A binder for this site on a UspA domain protein from Halobacteria has to cope with mixed chemistry. Helices rich in glutamate flank a stretch of β-sheet, and acidic side chains lie among aromatic and aliphatic ones. Covering such a surface strips water from polar groups, a cost that new interactions must repay.

The target sequence: MVEYETILIPTDGSHSAERGIEHGLGIARDNEAAVHFVRIIDEARHGTTPALSNYELALEELEAEANSDLRELAERAETHDVDAETYFHRGFPHEEIVEYAESIDADVIVMGKHGSGGSETPHVGSVADRVLRTAECPVFTV

The starting binder, a nanobody (VHH): QVQLQESGGGLVQAGGSLRLSCAASGNKLKNLNIGWYRQAPGKEREFVAAIYVVGITKYADSVKGRFTISRDNAKNTVYLQMNSLKPEDTAVYYCASNNGIYWGQGTQVTVSS

Predicted structure:
Amino acid sequence: MVEYETILIPTDGSHSAERGIEHGLGIARDNEAAVHFVRIIDEARHGTTPALSNYELALEELEAEANSDLRELAERAETHDVDAETYFHRGFPHEEIVEYAESIDADVIVMGKHGSGGSETPHVGSVADRVLRTAECPVFTV
Amino acid sequence: QVQLQESGGGLVQAGGSLRLSCAASGNKLKNLNIGWYRQAPGKEREFVAAIYVVGITKYADSVKGRFTISRDNAKNTVYLQMNSLKPEDTAVYYCASNNGIYWGQGTQVTVSS
């Protein structure tokens, strides 16, 4: 019998990520599990040749936004009596997600099939696909 | 629900040391990113140090090299070792979760010159 105690919910703020959040919170509430909301700021997607001051300012603004969004998700989890933690970091999304899952000994990763690009194809998005291929714990895509 | 309780505060002479403890109950501390914050009278609460589940630690510039944060998952406790204390470190110290939702009641640290 599988017991869910710790659930990882990666999020990038998209509609697909919202489905992951809803399903992950439902599973957590039903199993009295804790959730971890993780946002990874993909440095490669947010600038490759900006002026040094403009590049770092852009990343700092994204970090502030990520921190605010994650706090709101944790508060939302608490309204459902789900203990929540948050984390954000700069890096490659799939690598950071898998590494974080290992660090918390996650029982499952619950994430959206598609990233910010929407659901324009029948295939899972690149981050979800890479997490599915490399994670050692179960991955539930929605 | 998570409950946090600080201990280990007190009065100490400048140059001395204290170790603060943040004990968790009601949940597993190993799954929380925990920070220490402090508030002196008439000032805004400020960040001191944090420890993340991935093992990363962060420190405010004012305490780097003097304070060390650590955790003991077996005891559900996070520690803040404070060395080379200065009168400017006088404050109420709070432990809190990184999301800002779970806070302890605070413990007073007073550094006399």
């Amino acid at each position: 019998m599988v017991e869910y105690e710790t659930i990882l919910i990666p999020t990038d703020g998209s509609h697909s990520a919202e489905r992951g959040i809803e399903h992950g919170l439902g599973i957590a509430r039903d199993n009295e599990a804790a959730v971890h909301f993780v946002r990874i700021i993909d440095e490669a997607r947010h600038g490759t040749t900006p002026a040094l001051s403009n590049y770092e300012l852009a990343l700092e603004e994204l970090e502030a936004e990520a921190n605010s969004d994650l706090r709101e998700l944790a508060e939302r989890a608490e309204t459902h009596d789900v203990d929540a933690e948050t984390y954000f970091h700069r890096g490659f999304p799939h690598e950071e997600i898998v590494e974080y899952a290992e660090s918390i000994d996650a029982d499952v990763i619950v994430m959206g099939k598609h990233g910010s690009g929407g659901s324009e194809t029948p295939h899972v998005g690149s981050v979800a696909d890479r997490v599915l291929r490399t994670a050692e714990c179960p991955v539930f895509t929605v | 629900q998570v409950q946090l309780q600080e201990s280990g505060g007190g009065l100490v002479q400048a140059g001395g040391s204290l170790r603060l403890s943040c004990a968790a109950s009601g949940n597993k501390l190993k799954n929380l990113n925990i920070g220490w914050y402090r508030q002196a009278p008439g000032k805004e609460r400020e960040f001191v140090a944090a420890i993340y589940v991935v093992g990363i630690t962060k420190y405010a510039d004012s305490v780097k090299g003097r304070f060390t944060i650590s955790r003991d998952n077996a005891k559900n406790t996070v520690y803040l070792q404070m060395n080379s204390l200065k009168p400017e470190d006088t404050a109420v110290y709070y432990c809190a979760s990184n999301n800002g939702i779970y806070w302890g009641q605070g413990t007073q640290v007073t550094v006399s010159s």

All structures and binding effects here are computed, and none has been measured. Residues are numbered sequentially along each chain, without an antibody numbering scheme. Each variant makes one substitution in the incumbent, the best design so far, and is compared with it.

What happens when the binder's isoleucine 101 is changed to arginine? This CDR3 residue rests against Ala74 and Glu75 on a target helix.

Result: Predicted affinity falls, and the starting design stays. No reliable bound arrangement emerges. The nearby glutamates might seem to invite a positive charge, but the loss of compact nonpolar packing may matter more.

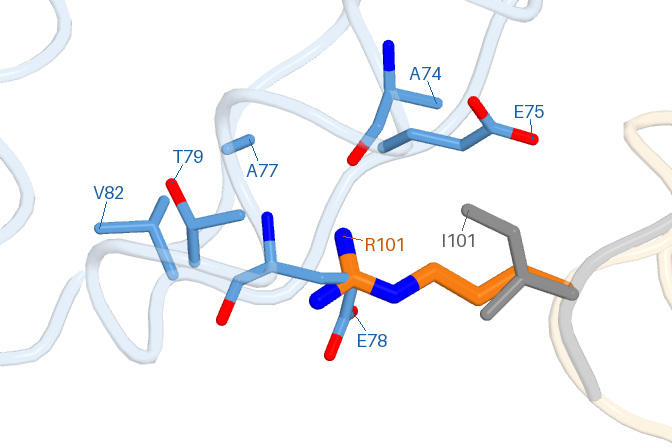
Isoleucine 101 to arginine, overlaid on the earlier pose near Ala74, Glu75 and Glu78, with the old side chain gray, the new one orange and target residues blue. Each close-up shows one of several predicted models, with close polar atoms joined by dashes; the text counts only contacts that most of the models share.

How does the binder respond to changing asparagine 98 to glutamate? Asn98, in CDR3, only grazes the target's Glu85 and Thr86.

Result: The substitution lowers predicted affinity and is dropped. The complex cannot be modelled with confidence, though an added negative charge beside Glu85 is a plausible cause.

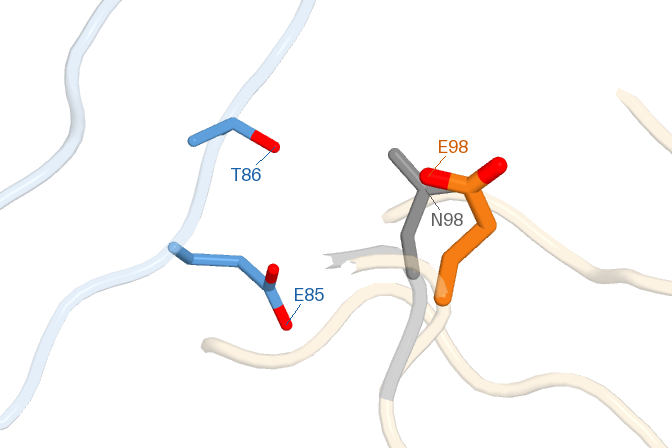
Asparagine 98 to glutamate, with the target's Glu85 and Thr86.

What about isoleucine 101 to leucine? The binder's isoleucine still lies against the target's Ala74 and Glu75.

Result: Predicted affinity rises, and this variant becomes the incumbent. Leu101 keeps that packing and also reaches the target's Glu78. Leucine branches farther from the backbone, which probably suits a surface formed by alanine and the hydrocarbon stems of glutamates.

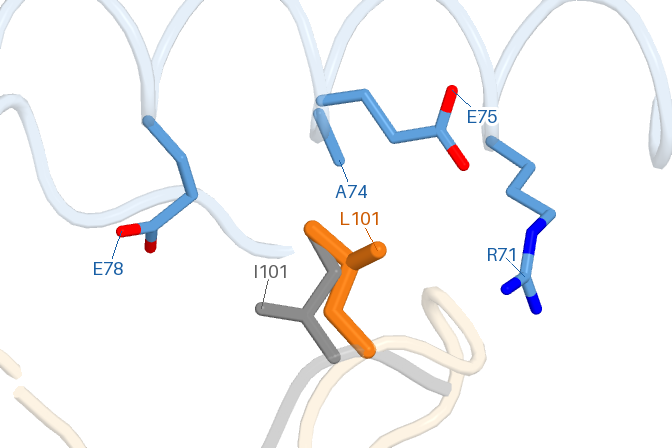
Isoleucine 101 to leucine, with the target's Arg71, Ala74, Glu75 and Glu78.

What follows from changing asparagine 98 to phenylalanine? In the new incumbent, Asn98 hydrogen-bonds to both the backbone and the side chain of the target's Thr86.

Result: Predicted affinity falls sharply, so Asn98 stays. The variant's placement on the target is uncertain. A phenyl ring cannot replace the amide's hydrogen bonds, and it may also crowd the strand.

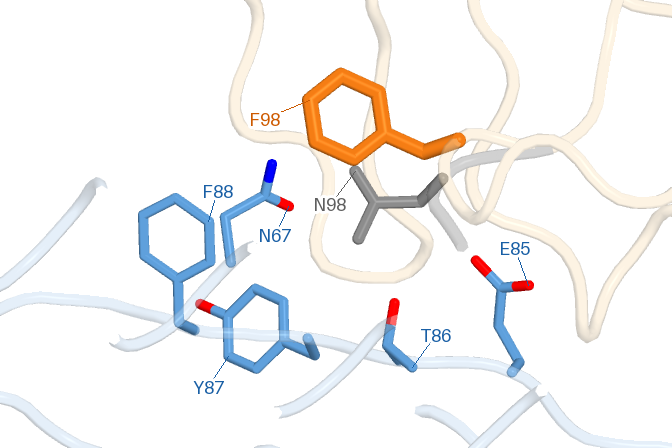
Asparagine 98 to phenylalanine, with the target's Glu85, Thr86, Tyr87 and Phe88.

What is the effect of tyrosine 52 to tryptophan? This CDR2 ring sits against the target's Tyr87.

Result: The incumbent holds, as predicted affinity falls. Without a dependable model of the complex, it is only a guess that the larger indole fits poorly beside Tyr87.

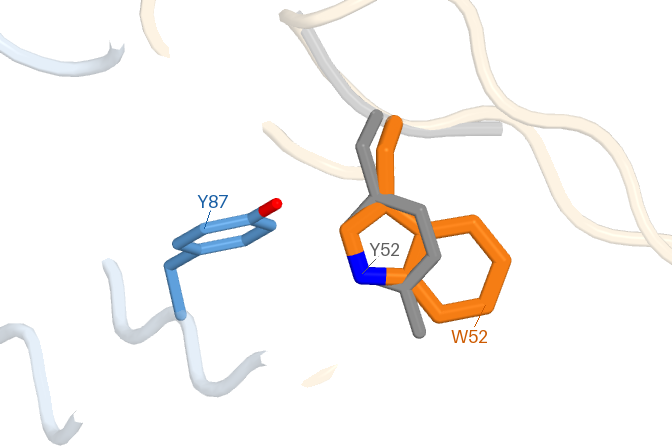
Tyrosine 52 to tryptophan, with the target's Tyr87.

How does isoleucine 56 to arginine fare? The isoleucine, also in CDR2, leans on the target's His89.

Result: Predicted affinity rises greatly, and the substitution is carried forward. Arg56 still packs against His89, and now hydrogen-bonds to the target's Tyr87 and His89 and forms a salt bridge with Glu96. Elsewhere, the binder's Val54 meets the target's Glu99, and the binder's Asn99 gains a backbone hydrogen bond to Glu85. Arginine probably suits this spot because its stem preserves the packing while its charged tip reaches polar partners.

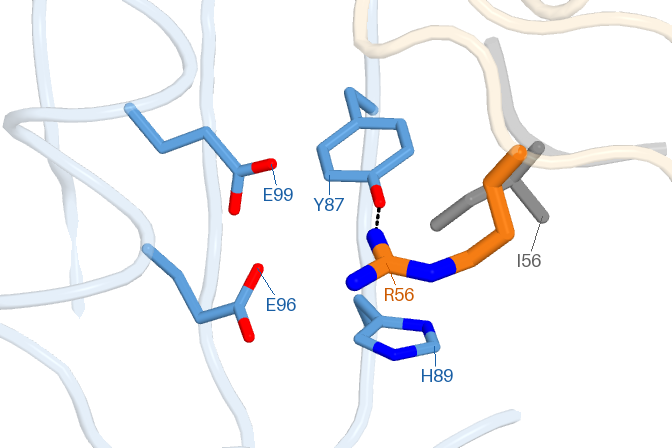
Isoleucine 56 to arginine, with the target's Tyr87, His89, Glu96 and Glu99.

What does leucine 101 to phenylalanine do? In this incumbent, Leu101 covers the target's Ala74 and Glu75.

Result: There is a large fall in predicted affinity, and leucine is retained. Phe101 touches Ala74, Glu75 and Glu78, and the binder's Tyr102 gains a hydrogen bond to the target's Asp83. In CDR1, Lys28 leaves the target's Glu32, and Leu29 leaves Ala34 and His36. The rigid ring may shift the binder, but the contacts do not clearly explain so large a loss.

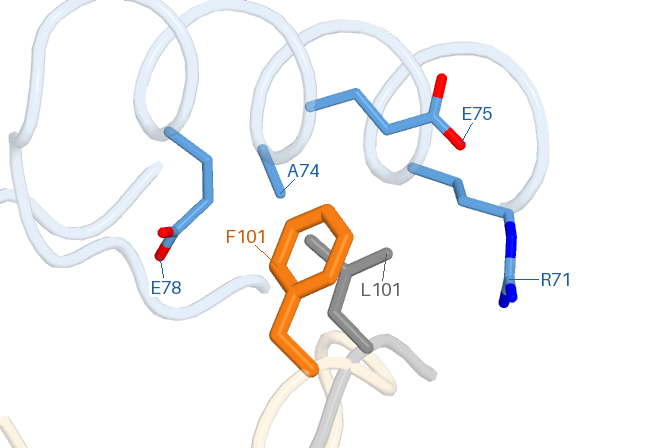
Leucine 101 to phenylalanine, with the target's Arg71, Ala74, Glu75 and Glu78.

What if valine 53 is changed to histidine? This CDR2 valine nestles against the target's Tyr100 and Ile104.

Result: Predicted affinity falls steeply, leaving the incumbent in place. No convincing complex is found. A larger, polar ring is likely a poor match for this hydrophobic patch.

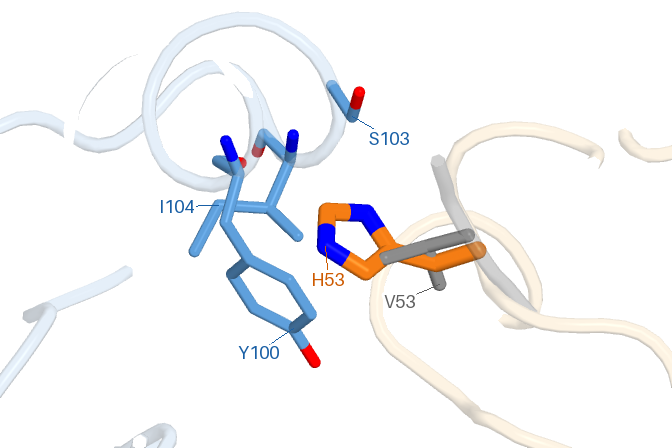
Valine 53 to histidine, overlaid on the earlier pose with the target's Tyr100, Ser103 and Ile104.

What does tyrosine 52 to tryptophan do with Arg56 now in the binder? The tyrosine still contacts the target's Tyr87.

Result: Predicted affinity again falls, and tyrosine stays. Trp52 does pack on Tyr87, and the binder's Tyr102 gains a hydrogen bond to the backbone of the target's Ala84. However, the binder's Val54 loses the target's Glu99, while its Asn98 and Asn99 lose hydrogen bonds involving the backbone at Thr86 and Glu85, respectively. The bigger ring seems to keep its own contact at the expense of others.

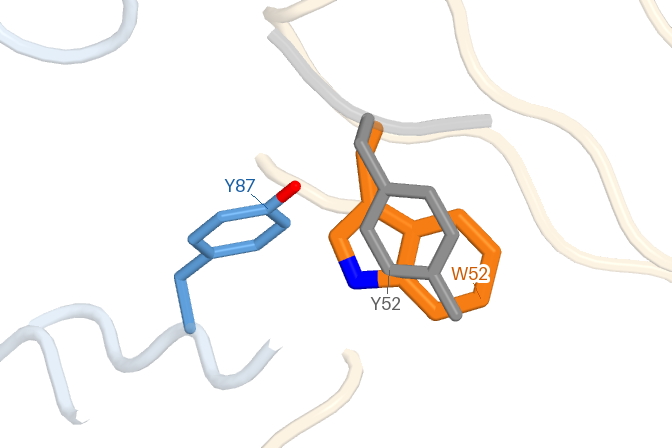
Tyrosine 52 to tryptophan in the Arg56 binder, with the target's Tyr87.

How is valine 53 to threonine received? The binder's valine packs against the target's Tyr100 and Ile104, and threonine has nearly the same shape.

Result: Predicted affinity falls a long way, and the variant is set aside. Its binding geometry is unresolved. Since a hydroxyl merely replaces a methyl group, polarity is the likely problem.

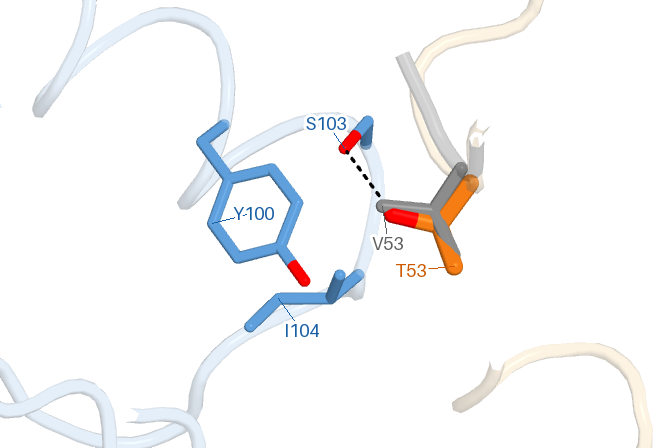
Valine 53 to threonine, with the target's Tyr100, Ser103 and Ile104.

What comes of asparagine 31 to leucine? This CDR1 residue makes only glancing contact with the target's His36 and Ser103.

Result: Predicted affinity rises, making this variant the incumbent. Leu31 packs against the target's Ile104, and its backbone hydrogen-bonds to His36. The binder's Asn98 gains a backbone hydrogen bond to Glu85, while Lys28 and Leu29 give up their contacts with the target's Glu32, Ala34 and His36. Extending nonpolar cover over Ile104 probably outweighs those losses.

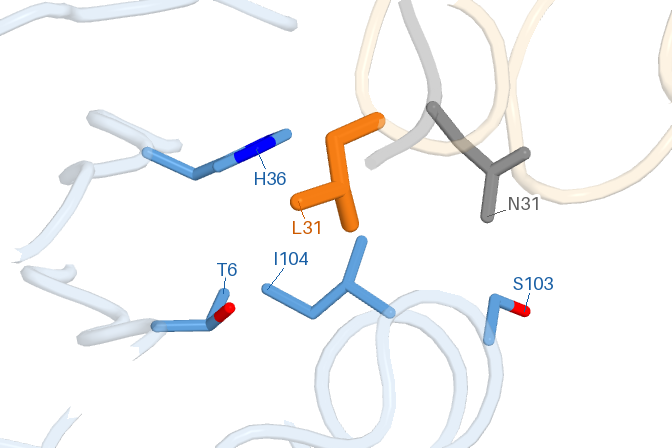
Asparagine 31 to leucine, with the target's Thr6, His36, Ser103 and Ile104.

What happens with valine 54 to alanine? The binder's Val54 touches the rings of the target's Tyr87 and Tyr100.

Result: Predicted affinity falls heavily, so valine remains. The modelling yields no trustworthy complex. Removing two methyl groups presumably leaves a gap beside the rings.

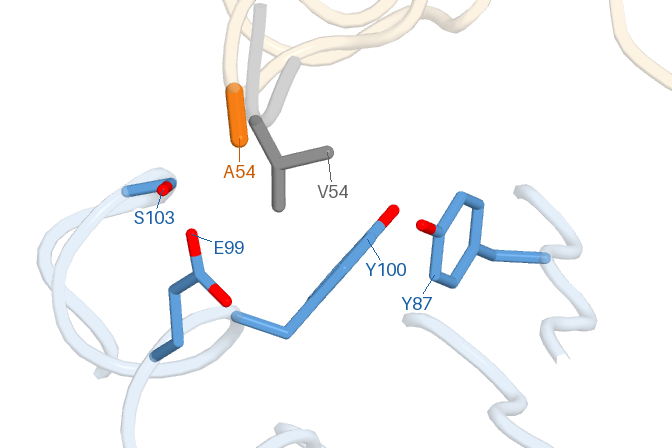
Valine 54 to alanine, overlaid on the earlier pose with the target's Tyr87, Glu99, Tyr100 and Ser103.

How does asparagine 98 to methionine turn out? The binder's Asn98 now makes backbone hydrogen bonds to the target's Arg71, Glu85 and Thr86, with further bonds to the backbone and side chain of Thr86.

Result: The variant is dropped after a large fall in predicted affinity. Met98 merely brushes Glu85. The binder's Asn99 swaps its backbone bond to Glu85 for a side-chain one and packs on Thr86, which apparently cannot make up for the lost network.

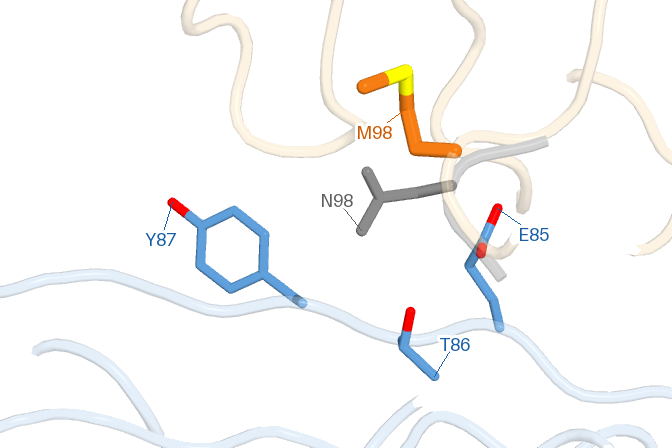
Asparagine 98 to methionine, with the target's Glu85, Thr86 and Tyr87.

What is the outcome of glycine 100 to arginine? This CDR3 glycine is just within reach of the target's Arg71.

Result: Predicted affinity falls markedly, and glycine is kept. The new arginine puts a positive charge close to Arg71, and the binder's Asn98 loses its backbone bonds to Arg71 and Thr86. Repulsion is a likely cause, and the loop may also need glycine's flexibility.

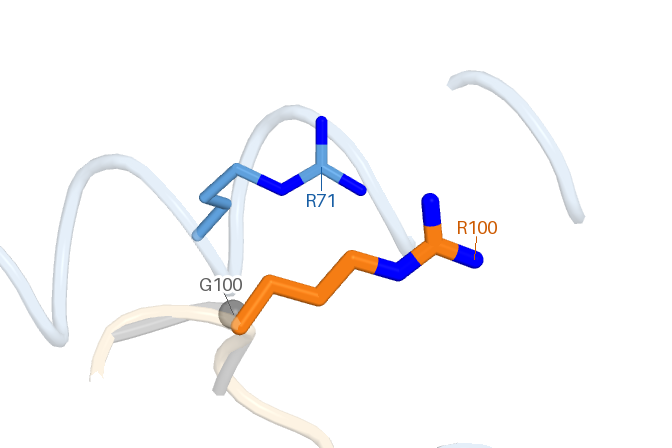
Glycine 100 to arginine, with the target's Arg71.

What about asparagine 98 to serine? This puts a smaller polar residue where the binder hydrogen-bonds to the target's Arg71, Glu85 and Thr86.

Result: Predicted affinity falls sharply, and the incumbent stands. Ser98 bonds to Glu85 and to the side chain and backbone of Thr86, and the binder's Asn99 packs on Ala74. Yet the bonds made by residue 98's own backbone disappear. Asparagine's length and amide may be what holds the loop in position.

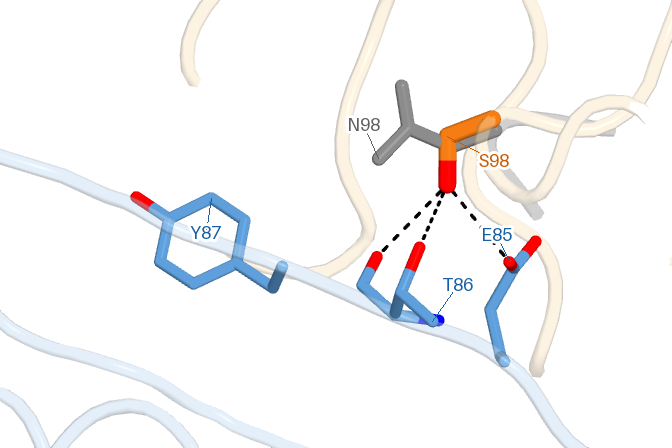
Asparagine 98 to serine, with the target's Glu85, Thr86 and Tyr87.

What follows from leucine 32 to arginine? This CDR1 leucine has only marginal contact with the target's Glu85.

Result: Predicted affinity falls steeply, so Leu32 stays. No credible bound structure is available to explain why. The leucine may support the binder's own loop, a role for which a charged residue would be ill suited.

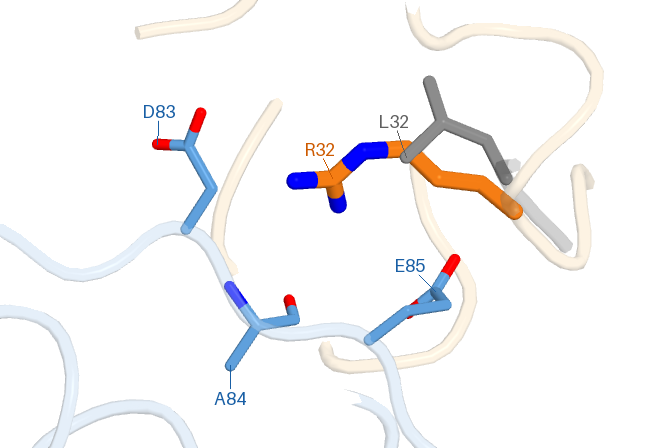
Leucine 32 to arginine, overlaid on the earlier pose with the target's Asp83, Ala84 and Glu85.

How does valine 53 to tyrosine perform? The binder's valine remains against the target's Tyr100 and Ile104.

Result: A large fall in predicted affinity keeps the incumbent ahead. The variant cannot be placed with confidence. Taken with histidine and threonine, this suggests a position that needs to be both small and nonpolar.

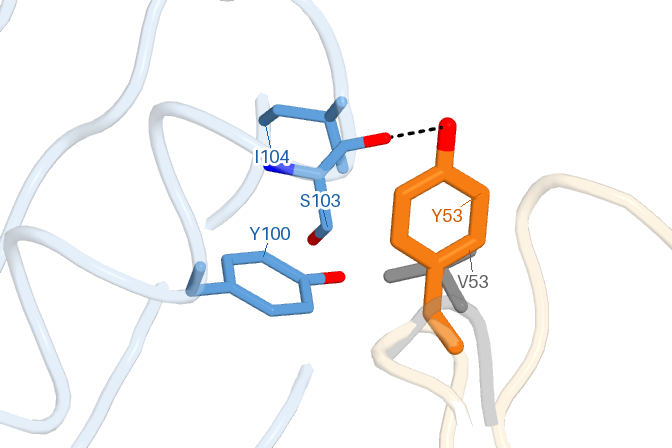
Valine 53 to tyrosine, with the target's Tyr100, Ser103 and Ile104.

What does leucine 101 to lysine bring? The binder's leucine lies across the target's Ala74, Glu75 and Glu78.

Result: Predicted affinity falls greatly, and leucine is retained. The way this variant would bind is unclear. As with arginine here, attraction to the glutamates seems not to repay the loss of aliphatic packing.

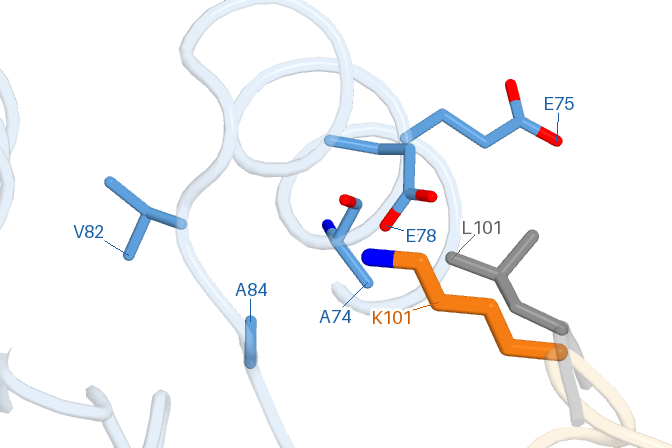
Leucine 101 to lysine, overlaid on the earlier pose with the target's Ala74, Glu75 and Glu78.

The best design overall carries isoleucine 101 to leucine, isoleucine 56 to arginine and asparagine 31 to leucine. Its predicted affinity is far above that of the starting design, and its interface is modelled with confidence.

Its sequence: QVQLQESGGGLVQAGGSLRLSCAASGNKLKLLNIGWYRQAPGKEREFVAAIYVVGRTKYADSVKGRFTISRDNAKNTVYLQMNSLKPEDTAVYYCASNNGLYWGQGTQVTVSS

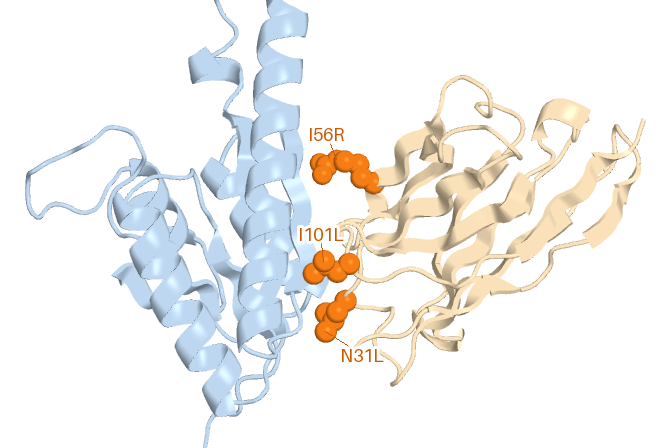
The final complex, with the target pale blue, the binder pale orange and side chains that differ from the start as orange spheres.

The predictions favor a binder that hydrogen-bonds along the target's Ala84 to Thr86 strand and packs closely on either side. The binder's Asn33, Asn98 and Asn99 supply those bonds, and at 98 asparagine outperforms every replacement tried. The target's Tyr87, Tyr100 and Ile104 are best served by tyrosine at binder position 52, valines at 53 and 54, and leucine at 31. The helix surface at Ala74, Glu75 and Glu78 favors leucine at 101.

Charge is favored where it meets a well-placed partner, as the binder's Arg56 does with the target's Glu96; its Lys28 also pairs with Asp83, though that position is untested. The predictions argue against positive charge at binder positions 32, 100 and 101, larger rings at 52 and 101, polarity or bulk at 53, and a smaller side chain at 54.